The binder covers a largely hydrophobic stretch of beta sheet, edged by loop residues and a helix, on a DUF503 domain-containing protein from Anaerolineaceae. It is a nanobody, with three binding loops (CDR1 to CDR3), and each chain is numbered sequentially. All structures and binding effects here are computed and would need experiments to confirm them.

Target: MVIGILTLHIEIPGCRSLKEKRSQIKPVLTRLHREFNLSTAELDLQDHRSQAVIGAALLTSDRNVAQASLMNVLTYFENHWPDLPVLQHQIELI

Starting binder, the first lead: EVQLVESGGGVVQPGGSLRLSCAASGSIFKFLIAAWYRQAPGKQRELVALIVDEEVIHSADSVKGRFTISRVNAKDTVYLQMNSLRPEDTALYYCYMAYISISGLQEYWGQGTLVTVSS

The two are predicted to dock like this:
């Protein structure tokens, strides 16, 4: 069994408060969780008002499936939230 | 330096219960991932249970309904409640924790705690 983790470091342009950031991030996490049946969370920069680090995690028996699935999540995010630029991403297999 | 300390292992009769605990020392970070693995003699290490954030996302089929992973939200402690123990549950049990920051993934393994289920 392999744990796959996608990390997205994103910008929320024009966001001025942590309350506004969280209201923008929460729907993203919920939709990714539902669409891909995986765990999602804000991982870092919780105190940054215009940037966030969010993540998605899944469990599978095949490392290639994990990699492909997480790349699909990244593509889905970029297609559905083009207004939230991805500054950096990483895929980790554990 | 962060260290994971497991406790709660021991010898128990079939049908018995044990509660394993794993505590991280010296860290103020919330670990995203916590898991229990086990390795029986001559076998490969296997994932027993996995929790991501506050959501249990996996329990091995061989332990479903018998083992429950849980964690204390504000503390770096994870538990494995083991009920209805069987001789095949005999193994060295390892705690695993990880967190992710902008600088990357940080992983930690415990030294293991032995669980022996025998008559």

What would you expect Leu50 to Tyr and Leu105 to Ile to do to binding? Weaken it, the prediction says. Leu50 in CDR2 meets target Ile3 and Leu59, while Leu105 in CDR3 meets target Glu92 and Ile94. The variant cannot be placed reliably, so a poor fit for the larger ring is only a guess.

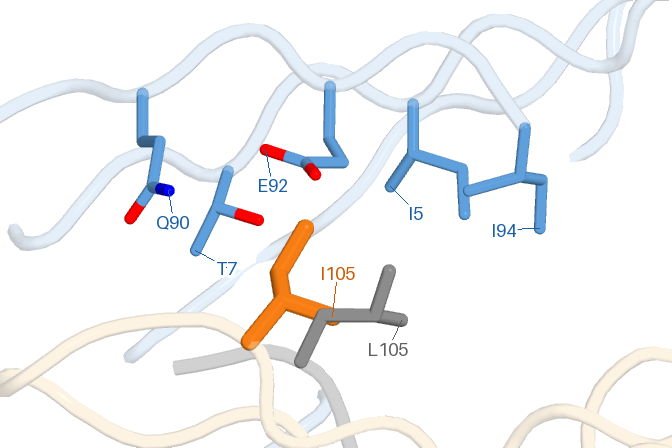
Leu105 to Ile (old side chain gray, new orange) with target Ile5, Glu92 and Ile94 (blue). In every panel, a dashed line is a polar contact in that particular model; the text counts only contacts that most of the models share.

Are Val52 to Asp and Tyr96 to Leu likely to make the binder stickier? No, it is predicted to be less sticky. Val52 rests against target Ser39 and Ala57, and Tyr96 against target Ile94. No dependable complex emerges, though burying aspartate's charge could be costly.

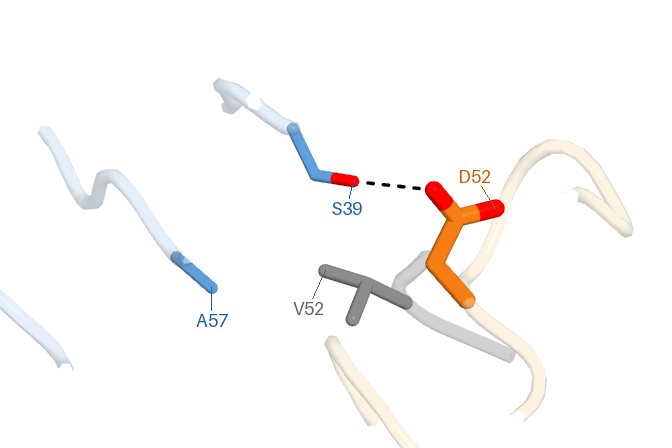
Val52 to Asp with target Ser39 and Ala57.

Do Val52 to Ala and Ile100 to Val improve complementarity? Yes, predicted binding improves, and both edits enter the current lead. Ala52 only grazes target Ser39 and Ala57, while Val100 retains target Ile5, Thr7 and Leu43. Binder Asp53 now reaches target Ala41, although Ile102 loses a backbone hydrogen bond to target Asp44. Smaller side chains may let the loops settle closer.

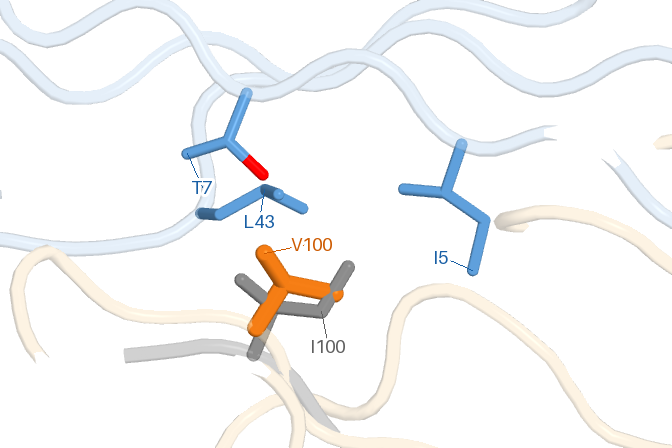
Ile100 to Val with target Ile5, Thr7 and Leu43.

What, if anything, should Ile102 to Val and Glu107 to Asp do to binding? Probably nothing: the prediction is about the same, and neither is kept. Residue 102 stays against target His9, trades target Val53 for Leu45 and regains the backbone bond to target Asp44. Residue 107 loses a faint touch on target Ile94. Target Ser39 gains a hydrogen bond from Ala52 and loses one from Glu55, so the changes may cancel.

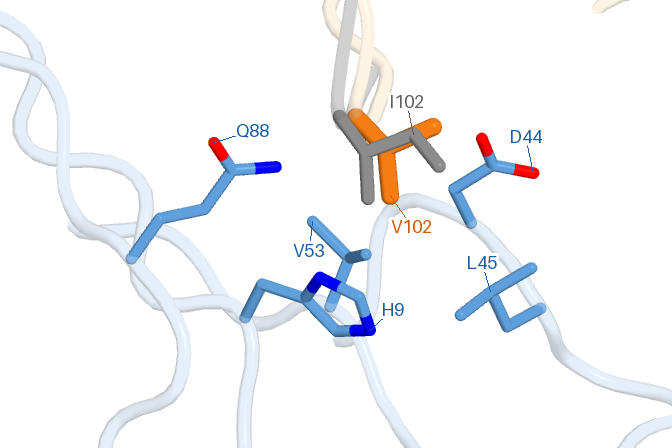
Ile102 to Val with target His9, Asp44, Leu45 and Val53.

Should Leu50 to Glu and Leu105 to Tyr make the binder stickier? No, far less sticky by prediction. Leu105 lies against target Glu92 and Ile94, and Leu50 against target Ile3 and Leu59. The new arrangement is uncertain, but that second, oily pair offers glutamate's charge no partner.

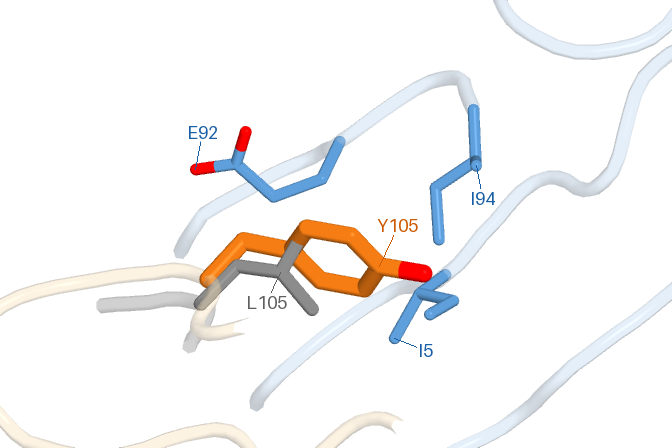
Leu105 to Tyr, overlaid on the earlier pose, with target Ile5, Glu92 and Ile94.

Do Ile102 to Arg and Gly104 to Tyr improve the fit? No, modelled binding worsens greatly. Ile102 contacts target His9 and Val53, and Gly104 skims target Gln90. Two larger side chains may crowd CDR3, though there is no trustworthy structure to check.

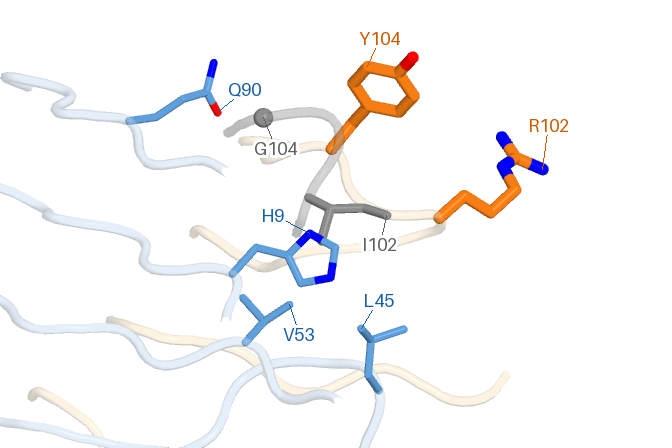
Ile102 to Arg and Gly104 to Tyr, overlaid on the earlier pose, with target His9, Val53 and Gln90.

How would you expect Asp53 to Phe and Ile102 to Val to affect binding? They are predicted to strengthen it greatly, and both join the current lead. Asp53 meets only target Ala41, whereas Phe53 spreads across target Ser39, Thr40, Ala41, Leu43, Gly55, Ala56 and Ala57. These mostly small residues plausibly leave a shallow floor for a flat ring. Binder Ala52 and Glu55 gain hydrogen bonds to target Ser39 and His33 respectively, while Val102 loses steady contact and Val100 leaves target Thr7 and Leu43. Since Val102 appeared earlier in a neutral trial, Phe53 is the likelier cause, though it is not tested alone.

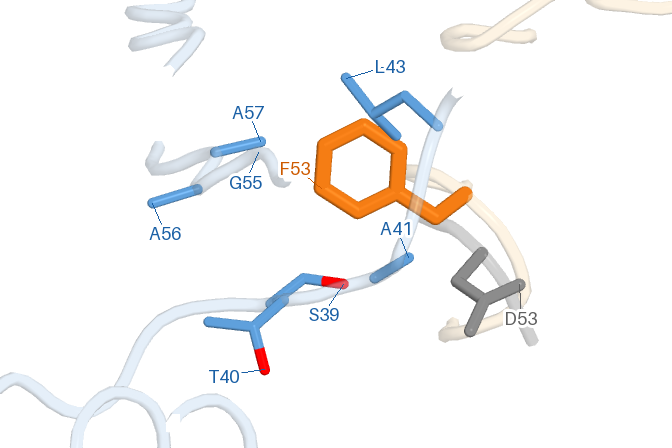
Asp53 to Phe with target Ser39, Ala41, Leu43, Gly55 and Ala57.

Are Phe53 to Tyr and Glu55 to Pro likely to add stickiness? No, a large loss is predicted, with no reliable placement. Tyrosine's hydroxyl may not fit the floor under Phe53, and proline cannot reproduce Glu55's hydrogen bonds to target His33 and Ser39.

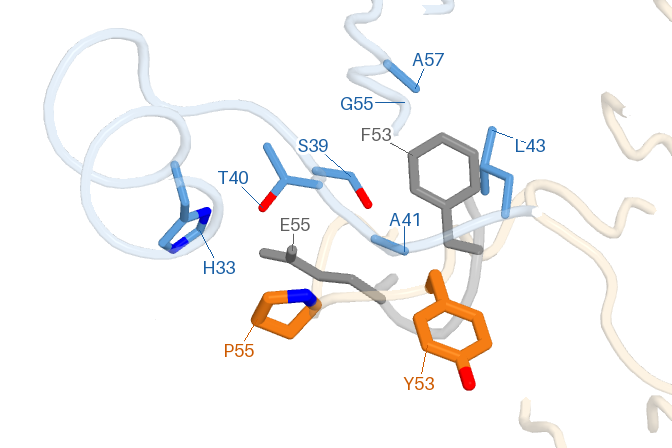
Phe53 to Tyr and Glu55 to Pro with target His33, Ser39 and Ala41.

Do Ile33 to Val and Leu50 to Met improve complementarity? No, computed binding worsens sharply. Val33 in CDR1 keeps target Ile5 and adds target Ile3. Met50 keeps target Ile3 but loses target Leu59, as does framework Leu47, and Ile57 leaves target Leu58. This side of the interface appears to loosen.

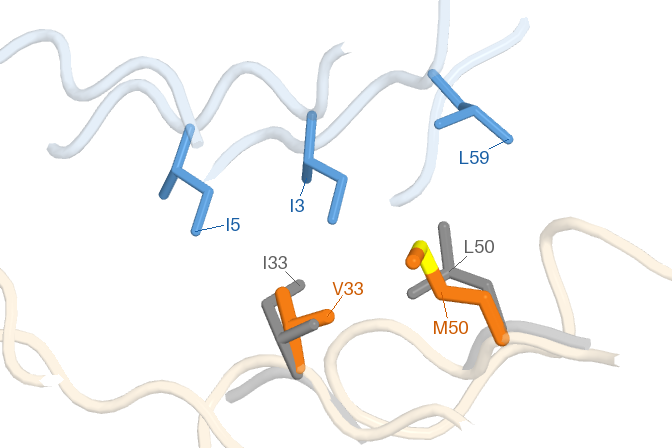
Ile33 to Val and Leu50 to Met with target Ile3, Ile5 and Leu59.

What would Phe53 to Asp and Glu107 to Gln do to binding? The prediction is a major weakening. Gln107 sits more firmly on target Ile94, but the ring's broad footprint shrinks to target Ala41, and Glu55 loses its bond to target His33. This supports the inference that Phe53 anchors CDR2.

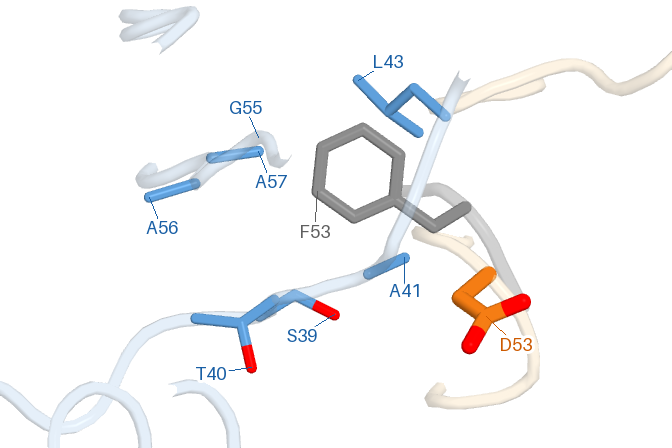
Phe53 to Asp with target Ser39, Ala41, Leu43 and Ala57.

Would Ile33 to Pro and Leu50 to Val make the binder stickier? No, it is expected to be much less sticky. Ile33 contacts target Ile5, and Leu50 spans target Ile3 and Leu59. The new contacts are unresolved, but proline may distort the backbone and valine may fall short.

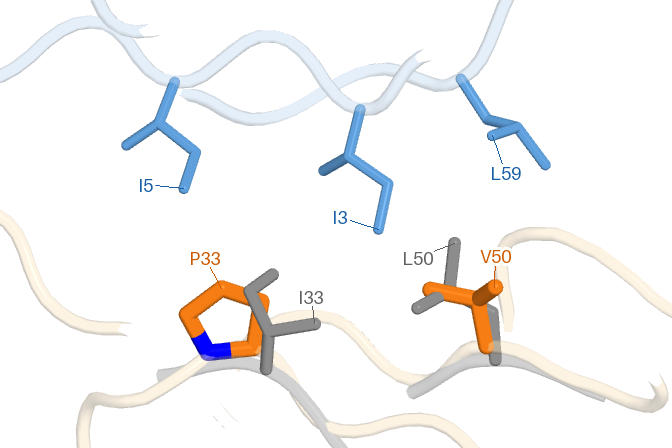
Ile33 to Pro and Leu50 to Val with target Ile3, Ile5 and Leu59.

Do Ile57 to Lys and Tyr96 to Thr make the surfaces match better? No, predicted binding is far worse. Ile57's hydrophobic contact with target Leu58 gives way to glancing lysine contacts with target Asn37, Leu38 and Ser39. Residue 96 loses its light touch on target Ile94. Hydrogen bonds from Ala52 to target Ser39 and Glu55 to target His33 also vanish, suggesting that CDR2 shifts.

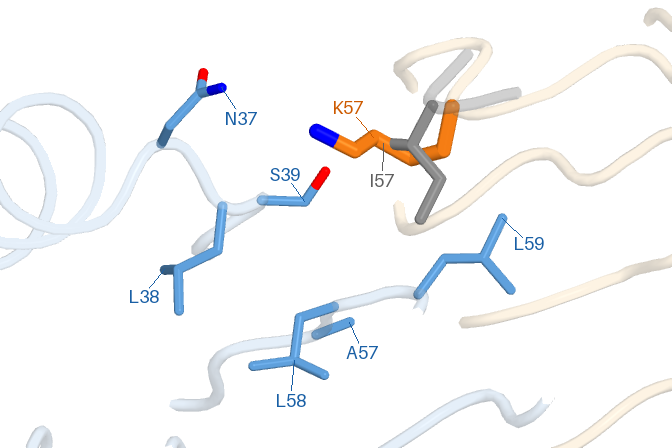
Ile57 to Lys with target Asn37, Leu38, Ser39 and Leu58.

What do you expect from Phe53 to Gln and Glu107 to Met? Much weaker binding is computed, and the complex is poorly defined. Glu107 only brushes target Ile94, so losing the ring over target Ala41 and its neighbours seems the likelier cost.

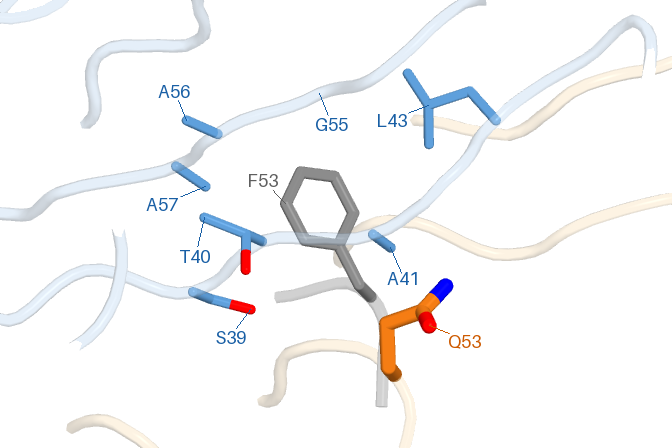
Phe53 to Gln with target Ser39, Ala41, Leu43 and Ala57.

Are Phe53 to Asn and Glu55 to Asp likely to make the binder stickier? No, it is modelled as far less sticky, without a settled position. Asparagine presumably covers less of the sheet, and the shorter aspartate may not reach target His33 and Ser39.

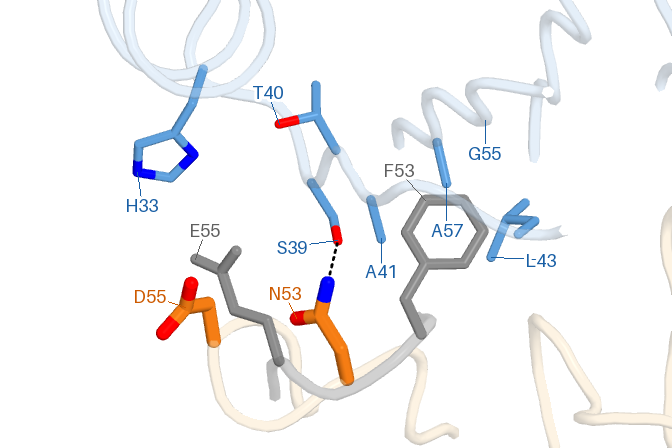
Phe53 to Asn and Glu55 to Asp with target His33, Ser39 and Ala41.

Do Ile57 to Met and Glu107 to Phe improve complementarity? No, predicted binding worsens. Residue 57 moves from target Leu58 to the more polar Ser39. Phe107 grazes target Glu92 instead of Ile94, and binder Leu105 trades target Ile94 for Ile5. The new ring apparently adds little to offset the lost packing.

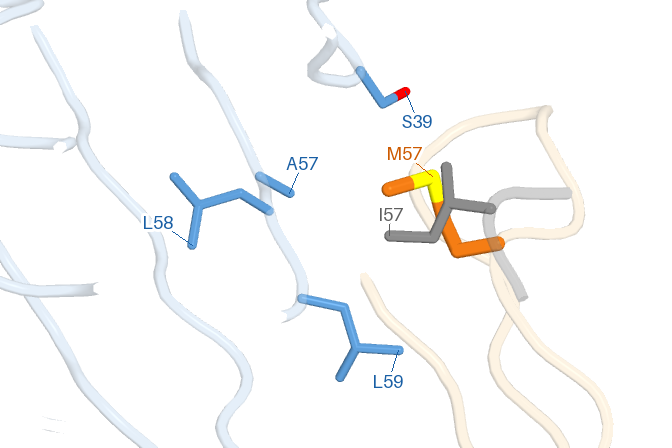
Ile57 to Met with target Ser39 and Leu58.

How should Lys30 to Ser and Ile33 to Tyr change binding? They are expected to weaken it severely. Serine cannot keep Lys30's salt bridge to target Asp44, and tyrosine may be too bulky where Ile33 meets target Ile5. No credible arrangement emerges to confirm either explanation.

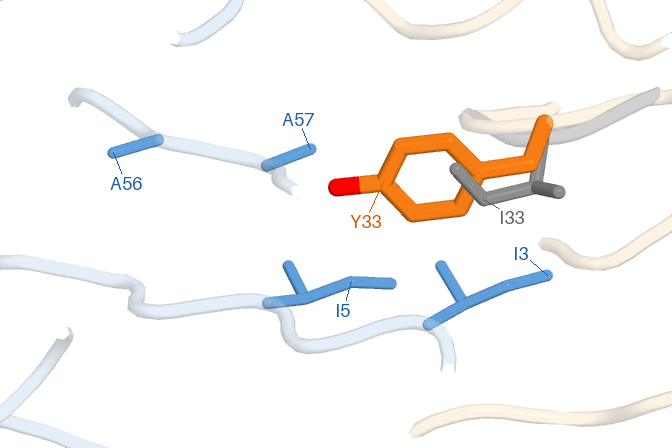
Ile33 to Tyr, overlaid on the earlier pose, with target Ile3 and Ile5.

Should His58 to Tyr and Leu105 to Ala make the binder stickier? Yes, it is predicted to be stickier, and the current lead takes both. Tyr58 keeps histidine's contact with target Leu59 and extends to target Met1, while Ala105 still meets target Glu92 and Ile94. Binder Tyr96 gains target Ile3 as Leu50 loses target Leu59. Wider ring coverage, reduced crowding or both could explain the gain.

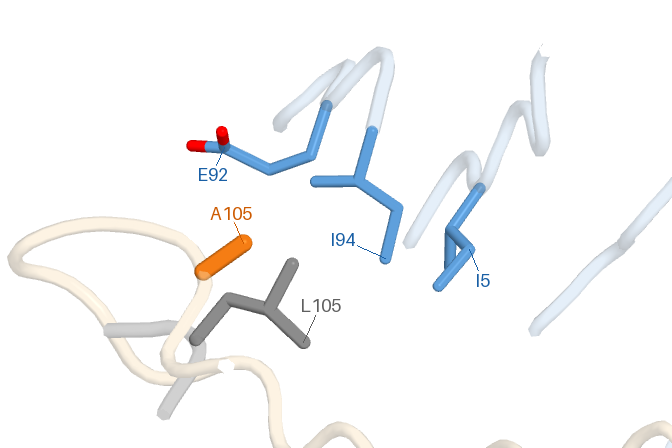
Leu105 to Ala with target Ile5, Glu92 and Ile94.

Do Ala52 to Met and Gly104 to Asp improve the fit? No, computed binding worsens greatly. In place of Ala52's backbone bond to target Ser39, Met52 presses against target Ile3, Ser39, Ala57, Leu58 and Leu59. Meanwhile Phe53, Ile57 and Tyr96 lose target Ala56, Leu58 and Ile3 respectively, and Asp104 lacks glycine's faint contact with target Gln90 and Glu92. Methionine may win its contacts by displacing its neighbours.

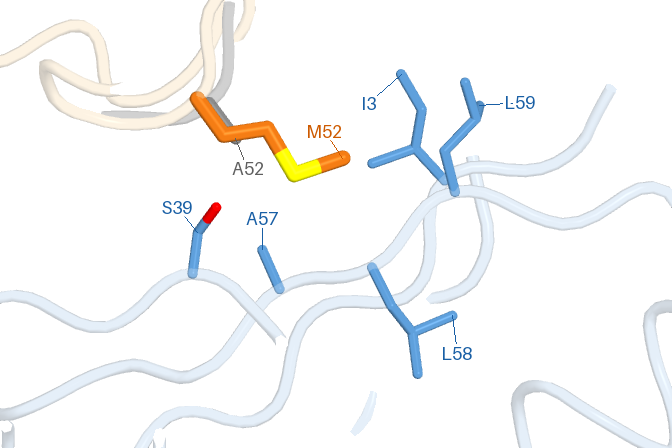
Ala52 to Met with target Ile3, Ser39, Ala57, Leu58 and Leu59.

What would you expect Glu55 to Pro and Ser101 to Gly to do to binding? Weaken it greatly, according to the prediction, which leaves the geometry uncertain. Proline removes the side chain that reaches target His33 and Ser39, and flexible glycine may loosen the backbone bond from residue 101 to target Gln90.

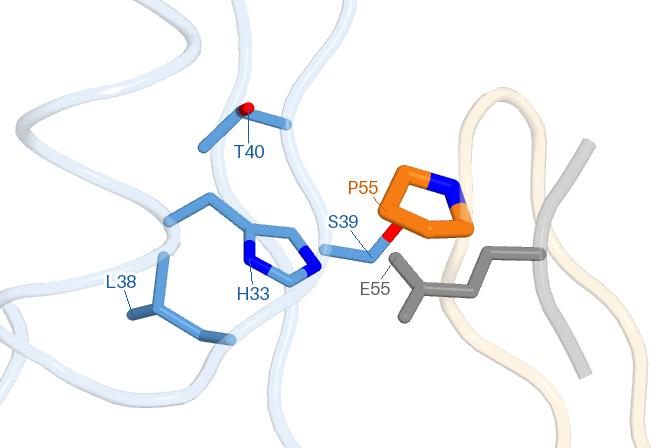
Glu55 to Pro, overlaid on the earlier pose, with target His33 and Ser39.

The best design overall carries Val52 to Ala, Asp53 to Phe, His58 to Tyr, Ile100 to Val, Ile102 to Val and Leu105 to Ala, and is predicted to bind far better than the start.

Final binder: EVQLVESGGGVVQPGGSLRLSCAASGSIFKFLIAAWYRQAPGKQRELVALIAFEEVIYSADSVKGRFTISRVNAKDTVYLQMNSLRPEDTALYYCYMAYVSVSGAQEYWGQGTLVTVSS

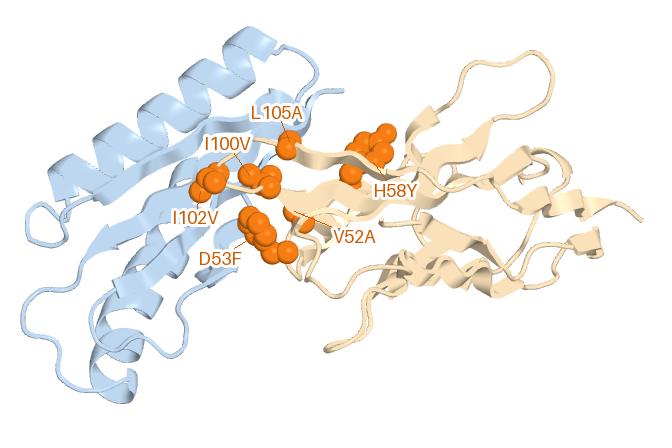
The final complex, with the target pale blue, the binder pale orange and changed side chains as orange spheres.

Because edits come in pairs, preferences at single positions are inferences. The predictions favor an interface centred on CDR2: phenylalanine at 53 over the target's small sheet residues, a compact alanine at 52, and glutamate at 55 bonding to target His33 and Ser39. They also favor Ile57 against target Leu58, Tyr58 over target Met1 and Leu59, and aliphatic Ile33 and Leu50 on the patch around target Ile3. In CDR3, modest nonpolar side chains suffice at 100 and 105. They disfavor charge at 50, 52 or 57, polar replacements at 53, bulk at 33, 52 or 104, and proline at 33 or 55.